Designing a minibinder against beta-mammal toxin Css2

The target is beta-mammal toxin Css2 from Centruroides suffusus.

Target sequence: KEGYLVSKSTGCKYECLKLGDNDYCLRECKQQYGKSSGGYCYAFACWCTHLYEQAVVWPLPNKTCN

Starting binder sequence: MSAEELARIAIRSFERGDYRRAIRYAVRLFLRHAEELGEFLGVPPGFPSMSDEEKESARRIVERRQRSKKRAPQLYKSVRAALERYLRRLQ

Here is the predicted structure of the unmutated complex.
Amino acid sequence: KEGYLVSKSTGCKYECLKLGDNDYCLRECKQQYGKSSGGYCYAFACWCTHLYEQAVVWPLPNKTCN
Amino acid sequence: MSAEELARIAIRSFERGDYRRAIRYAVRLFLRHAEELGEFLGVPPGFPSMSDEEKESARRIVERRQRSKKRAPQLYKSVRAALERYLRRLQ
């Protein structure tokens, strides 16, 4: 599974500025999901790859980012 | 308008200090030509085109950062660097 890293408390994406392969995004992906082999800054937001299928990614079904 | 044309307009706008125009054209490039720019800009190979929700989310992030005195210069540097990398690949 893959998707945008999401804050469960706010429903917002994790923002980033260094587009492309991104060490900050990878660290945050691994920290939140326990498993991720790719962290990318895409459209100024962190994208995680190789997640477990049960991982919850943006957008949250019941919480909208403000 | 082609991805290359949009990128060159954005770079010329940065060079003139017209940062709002530069970002407008860069965002247009990212949203219209995402697949062409994908792997180059760090999206995984085969990444699907953006949904309307994703496009709107990206526009909001950019707009918020442009309004911030602290974060706007960082946004401009990052976007310009990405455009320059893209144009170098075309040579």

All structures and binding outcomes here are computed predictions, and none has been measured.

Trial 1 is E54W. In helix 3 of the binder, Glu54 lies against the target's Tyr4 and hydrogen bonds to it. Consider this mutation, which is predicted to worsen binding. The binder can no longer be placed reliably on the target, perhaps because tryptophan is too bulky here or cannot accept a hydrogen bond as glutamate can. The starting design remains the reference, meaning the best design so far, on which each trial builds and against which it is judged.

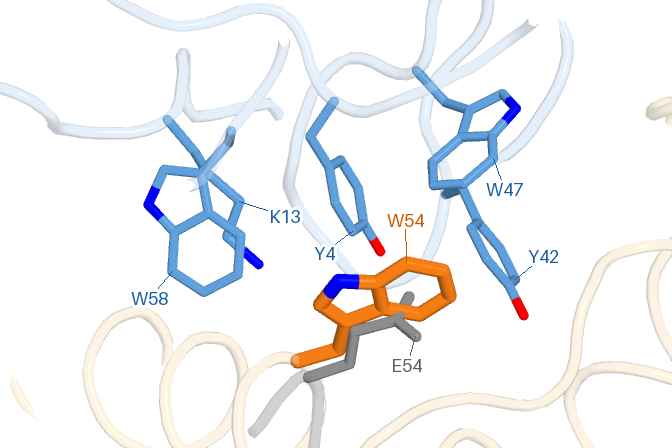
E54W near target Tyr4, Lys13 and Trp58, with the old side chain gray, the new one orange and target residues blue. In every panel, a dashed line is a polar contact in that particular model; the text goes by what most predictions agree on, which may be fewer bonds.

Trial 2 makes a change to the binder's loop: P44S, at a proline resting on the target's Tyr40. The predicted outcome for binding is an improvement. Ser44 hydrogen bonds to the target's Glu2, which proline's side chain cannot do, and it may also free the loop backbone. P44S joins the reference.

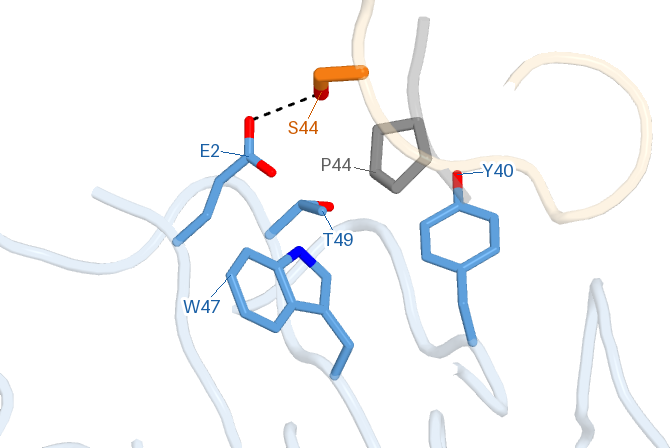
P44S with target Glu2, Tyr40, Trp47 and Thr49.

Trial 3 is A58N, at a helix 3 alanine that sits against the target's Ala43. With A58N introduced, predicted affinity falls sharply. No dependable binding arrangement emerges. A plausible reading is that this close approach to a nonpolar surface cannot accommodate asparagine's polar amide. The reference keeps Ala58.

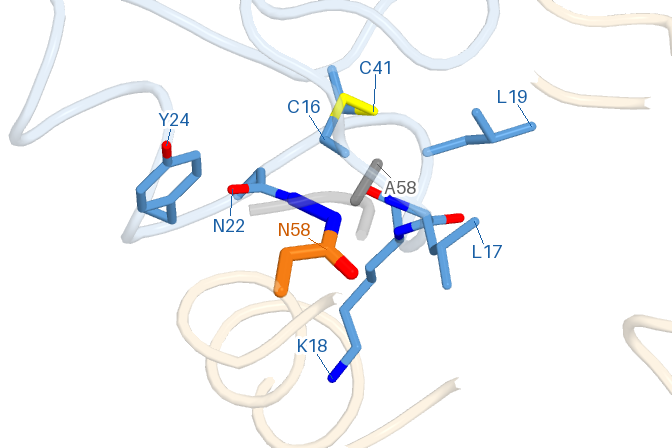
A58N, with the old binder overlaid on the new pose, near target Leu17, Leu19, Asn22 and Tyr24.

Trial 4 pairs E53S and I61S in helix 3. The binder's Glu53 lies on target Trp58, and its Ile61 on target Glu15 and Phe44. Owing to these mutations, the modelled complex weakens greatly. The binder's position becomes uncertain. Serine is probably too short to replace the lost packing, though neither mutation can be blamed separately. Both are dropped.

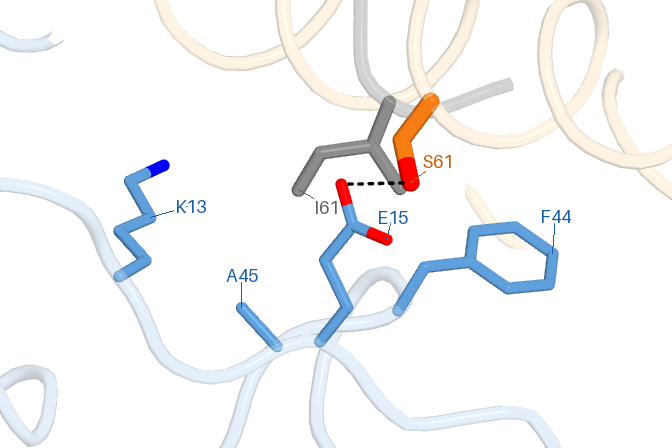
I61S with target Lys13, Glu15, Phe44 and Ala45.

Trial 5 is R65M, replacing a helix 3 arginine that forms a salt bridge with the target's Glu15. I'd call R65M a slight winner for predicted binding. Met65 settles against target Leu17 and Phe44, a hydrophobic patch that likely suits its flexible, nonpolar chain. The binder's Arg71 now pairs with target Glu15, and its Gln74 and Leu75 reach target Leu17, while its Ile61 leaves target Phe44. R65M is carried forward.

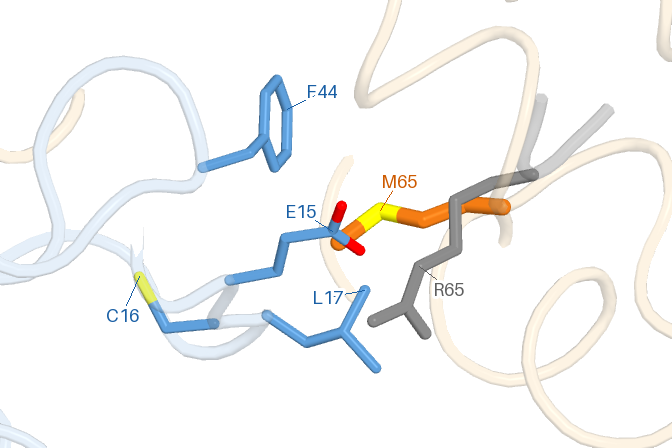
R65M with target Glu15, Leu17 and Phe44.

Trial 6 combines G42H and L75V. The binder's loop Gly42 grazes target Gly20 and Tyr40, while its Leu75, in helix 4, presses on target Leu17 and Phe44. Consider this pair, which is expected to worsen binding. His42 meets target Gly20 and hydrogen bonds to target Asp21, but Val75 hardly reaches leucine's former partners, and the binder's Glu54 loses target Trp58. Thinner packing may outweigh the new contacts, although the two mutations are not separated. Neither is kept.

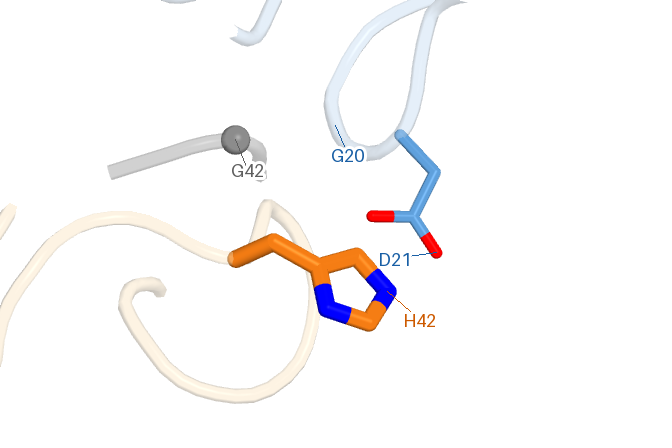
G42H, with the old binder overlaid on the new pose, beside target Gly20 and Asp21.

Trial 7 makes a single change to the binder: G42T, at the same glycine skimming target Gly20 and Tyr40. The computed outcome for binding is a slight improvement. Thr42 only brushes target Tyr40, so the contacts do not explain the gain. G42T enters the reference.

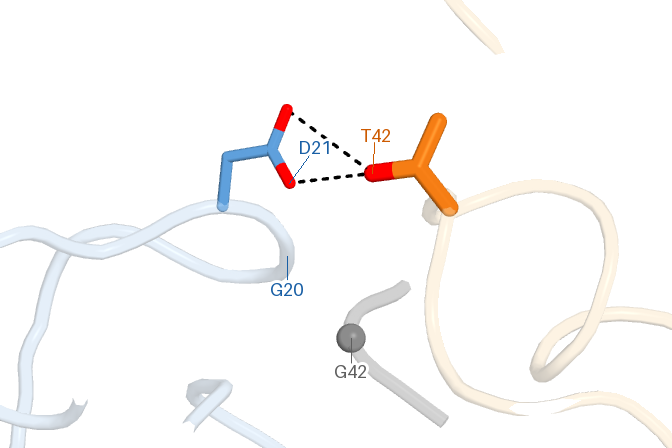
G42T, with the old binder overlaid on the new pose, beside target Gly20 and Asp21.

Trial 8 combines T42V and F47R in the loop. The binder's Thr42 lightly touches target Tyr40, and its Phe47 lies against target Tyr42 and Trp47. With both mutations introduced, predicted affinity rises slightly. Val42 makes fuller contact with target Tyr40, and Arg47 keeps phenylalanine's partners, as arginine often can with aromatic rings. Either could supply the gain, and both are retained.

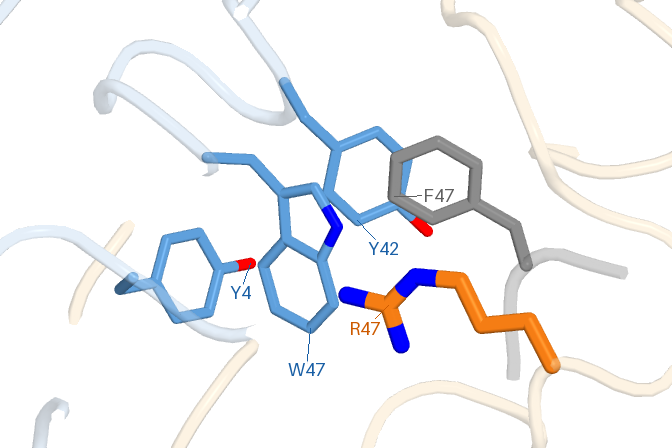
F47R with target Tyr4, Tyr42 and Trp47.

Trial 9 is S78V, at a helix 4 serine that hydrogen bonds to the backbone of the target's Leu17. Owing to S78V, the modelled complex weakens. Val78 contacts target Leu19, but the binder's Phe30 loses that same leucine, and its Arg71 loses the salt bridge to target Glu15. In this setting, the new packing apparently does not repay the lost hydroxyl and the accompanying shifts. The reference keeps Ser78.

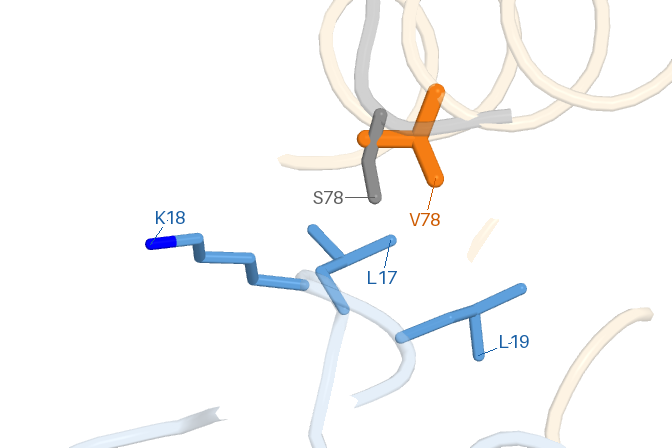
S78V with target Leu17, Lys18 and Leu19.

Trial 10 brings together L41M, V43G, A58T and S78V. In the binder, Leu41 of helix 2 grazes target Leu19 and Cys41, loop Val43 has no lasting partner, Ala58 skims target Lys13 and Ala43, and Ser78 bonds to the backbone of target Leu17. I'd call this set a narrow winner for predicted binding. Val78 now lies against target Leu17 and Leu19, though the binder's Phe30 again loses the latter. Met41 and Thr58 make only glancing contacts, and Gly43 makes no steady one. Since S78V alone is unfavorable, its companions probably offset its cost or alter its fit, but none can be singled out. All four are carried forward.

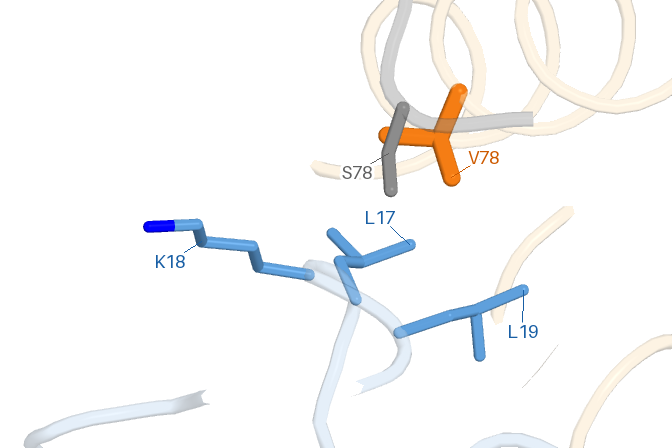
S78V, made alongside three other mutations, with target Leu17, Lys18 and Leu19.

Trial 11 is V42G, at a binder loop valine now resting on the target's Tyr42. Consider this return to glycine, which is predicted to improve binding. Gly42 touches the target only lightly, but the binder's neighboring Met41 now nestles against target Tyr42 and Ala43 and forms a backbone-to-backbone hydrogen bond with that alanine. The binder's Val78 loses target Leu17. Glycine may give the remodelled loop room to seat the methionine. Threonine edges out glycine in trial 7, so the preference seems to depend on the surrounding sequence. V42G joins the reference.

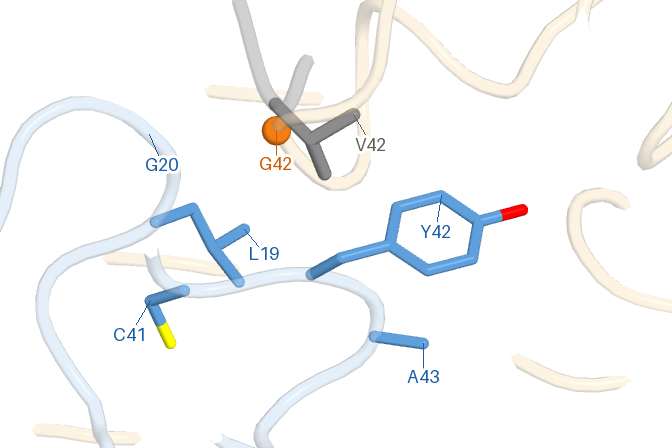
V42G with target Leu19, Gly20, Tyr42 and Ala43.

Trial 12 makes a change to helix 3 of the binder: E53R, at a glutamate lying along target Trp58 and Pro59. The predicted outcome for binding is essentially no change. Arg53 keeps those partners, and the binder's Arg60 gains a hydrogen bond to target Asn66. Tolerance of a charge reversal suggests that side chain reach matters more here than charge. The reference keeps Glu53.

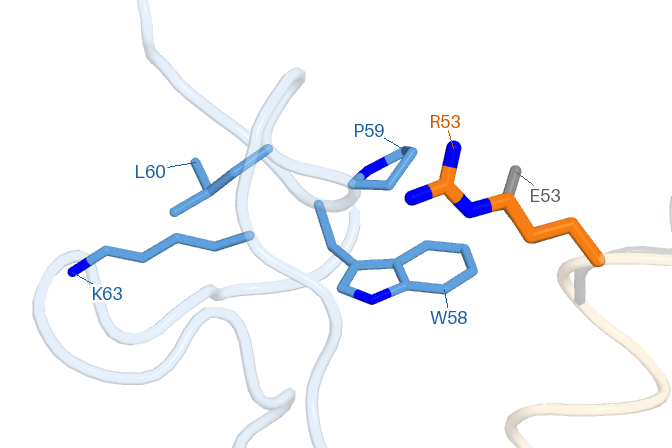
E53R with target Trp58, Pro59, Leu60 and Lys63.

Trial 13 is R47A, shortening the binder's loop arginine that covers target Tyr42 and Trp47. With R47A introduced, predicted affinity holds about steady. Ala47 scarcely reaches target Tyr42, but the binder's Pro48 moves against target Trp47 and may compensate. A large side chain here therefore looks dispensable. Arg47 stays in the reference.

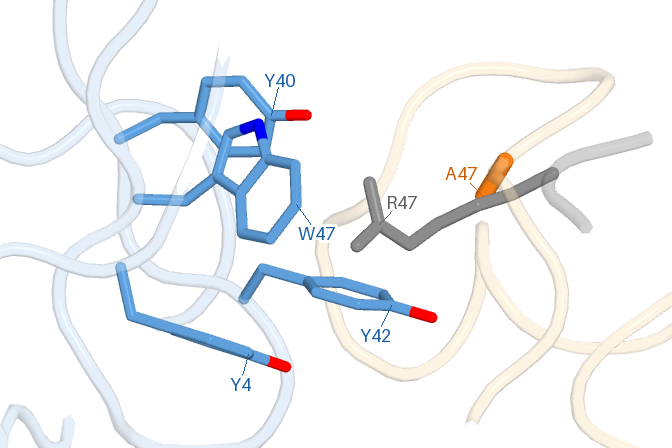
R47A with target Tyr4, Tyr40, Tyr42 and Trp47.

Trial 14 is G43L, at a binder loop glycine in faint contact with target Tyr40 and Tyr42. Owing to G43L, the modelled complex weakens greatly. Leu43 lies on target Tyr42, and the binder's Phe30 meets target Tyr42 and Ala43. The binder's Met41 loses both of those residues, along with its backbone hydrogen bond, and shifts to target Leu19. Leucine seems to compete with the methionine for its site. The mutation is dropped.

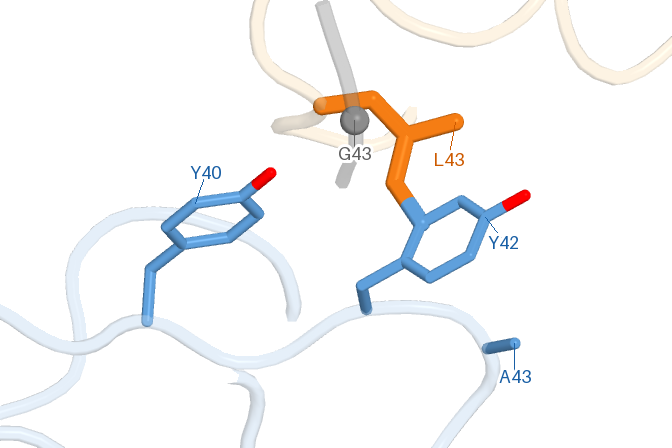
G43L with target Tyr40, Tyr42 and Ala43.

Trial 15 is I61K, at the helix 3 isoleucine now lying against target Lys13 and Glu15. I'd call I61K a loser for predicted binding. Lys61 touches target Glu15 and Phe44 without forming a salt bridge. Meanwhile the binder's Arg64 loses its bridge to target Glu15, and its Leu75 loses target Leu17. Another positive charge may disturb an already crowded group of charges. The reference keeps Ile61.

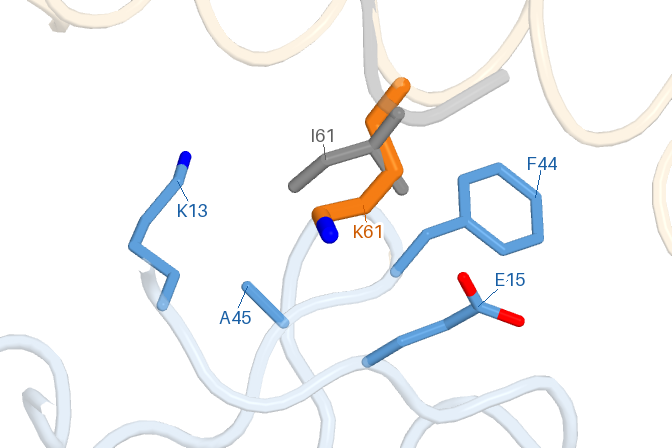
I61K with target Lys13, Glu15, Phe44 and Ala45.

Trial 16 is G43R, again at the loop glycine that brushes target Tyr40 and Tyr42. Consider this mutation, which is expected to leave binding about the same. Arg43 rests on target Tyr42, as leucine does, but the binder's Met41 keeps its contacts. Size alone thus cannot explain trial 14, and the likelier issue is whether the methionine is displaced. Gly43 stays in the reference.

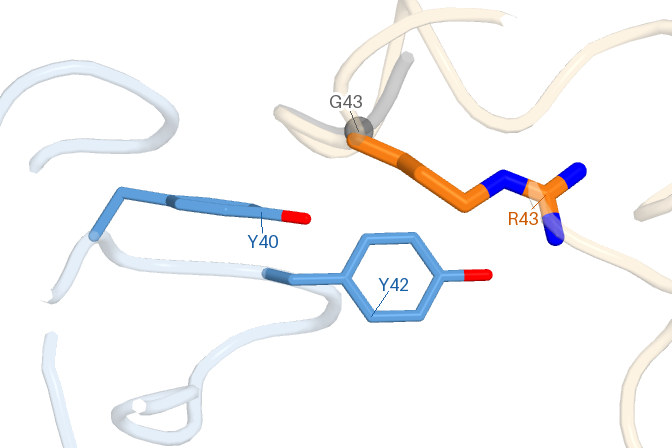
G43R with target Tyr40 and Tyr42.

Trial 17 makes a change to helix 4 of the binder: R71Y, at an arginine that forms a salt bridge with target Glu15 and leans on target Leu17. The computed outcome for binding is no appreciable change. Tyr71 keeps the leucine contact without the bridge, and the binder's Met41 gains target Phe44. This bridge may be expendable because the binder's Arg64 still pairs with the same glutamate. R71Y is not adopted.

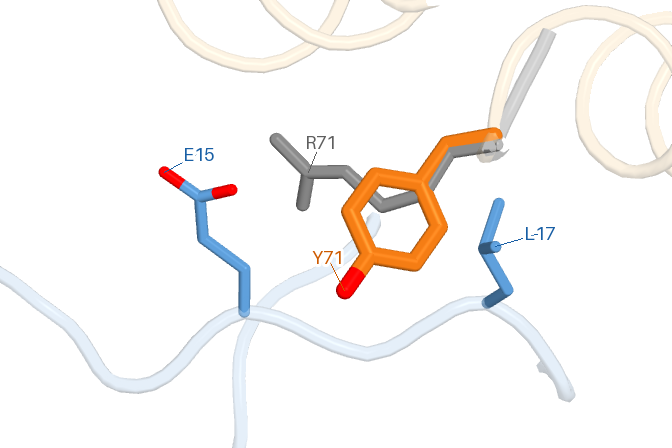
R71Y with target Glu15 and Leu17.

The best design overall is the reference from trial 11, carrying L41M, V43G, P44S, F47R, A58T, R65M and S78V. It is predicted to bind far better than the starting design, and its interface is modelled with confidence.

Final binder sequence: MSAEELARIAIRSFERGDYRRAIRYAVRLFLRHAEELGEFMGGSPGRPSMSDEEKESTRRIVERMQRSKKRAPQLYKVVRAALERYLRRLQ

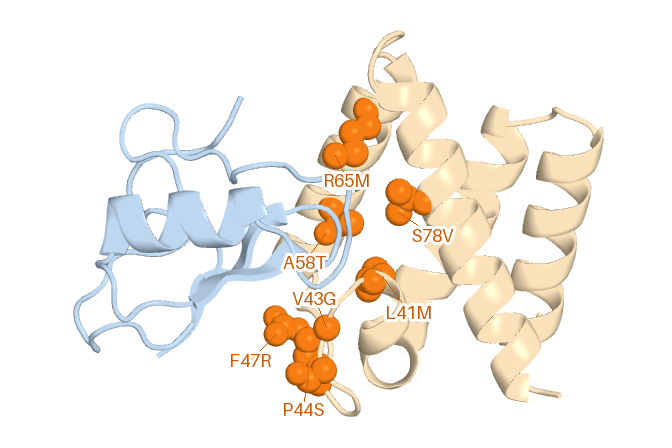
The whole final complex, with the target pale blue, the binder pale orange and side chains that differ from the start as orange spheres.

The predictions favor nonpolar cover for the target's Leu17, Leu19 and Phe44, supplied by the binder's Val62, Met65, Leu75, Val78 and Val79. Methionine at 65 brings a small gain by itself, whereas valine at 78 is favored only as part of a set. In helix 3, they favor Glu54 for its hydrogen bond to target Tyr4, alanine or threonine at 58, and nonpolar Ile61 near the salt bridge from binder Arg64 to target Glu15. Around the loop, they favor serine at 44 and a glycine at 42 that appears to let binder Met41 sit against target Tyr42 and Ala43.

Binder positions 47, 53 and 71 tolerate the single substitutions tried. The predictions argue against tryptophan at 54, asparagine at 58, lysine at 61 and leucine at 43, and, less certainly because the mutations come in pairs, against shortening Ile61 or Leu75. They favor a new contact only when it is worth more than those it displaces.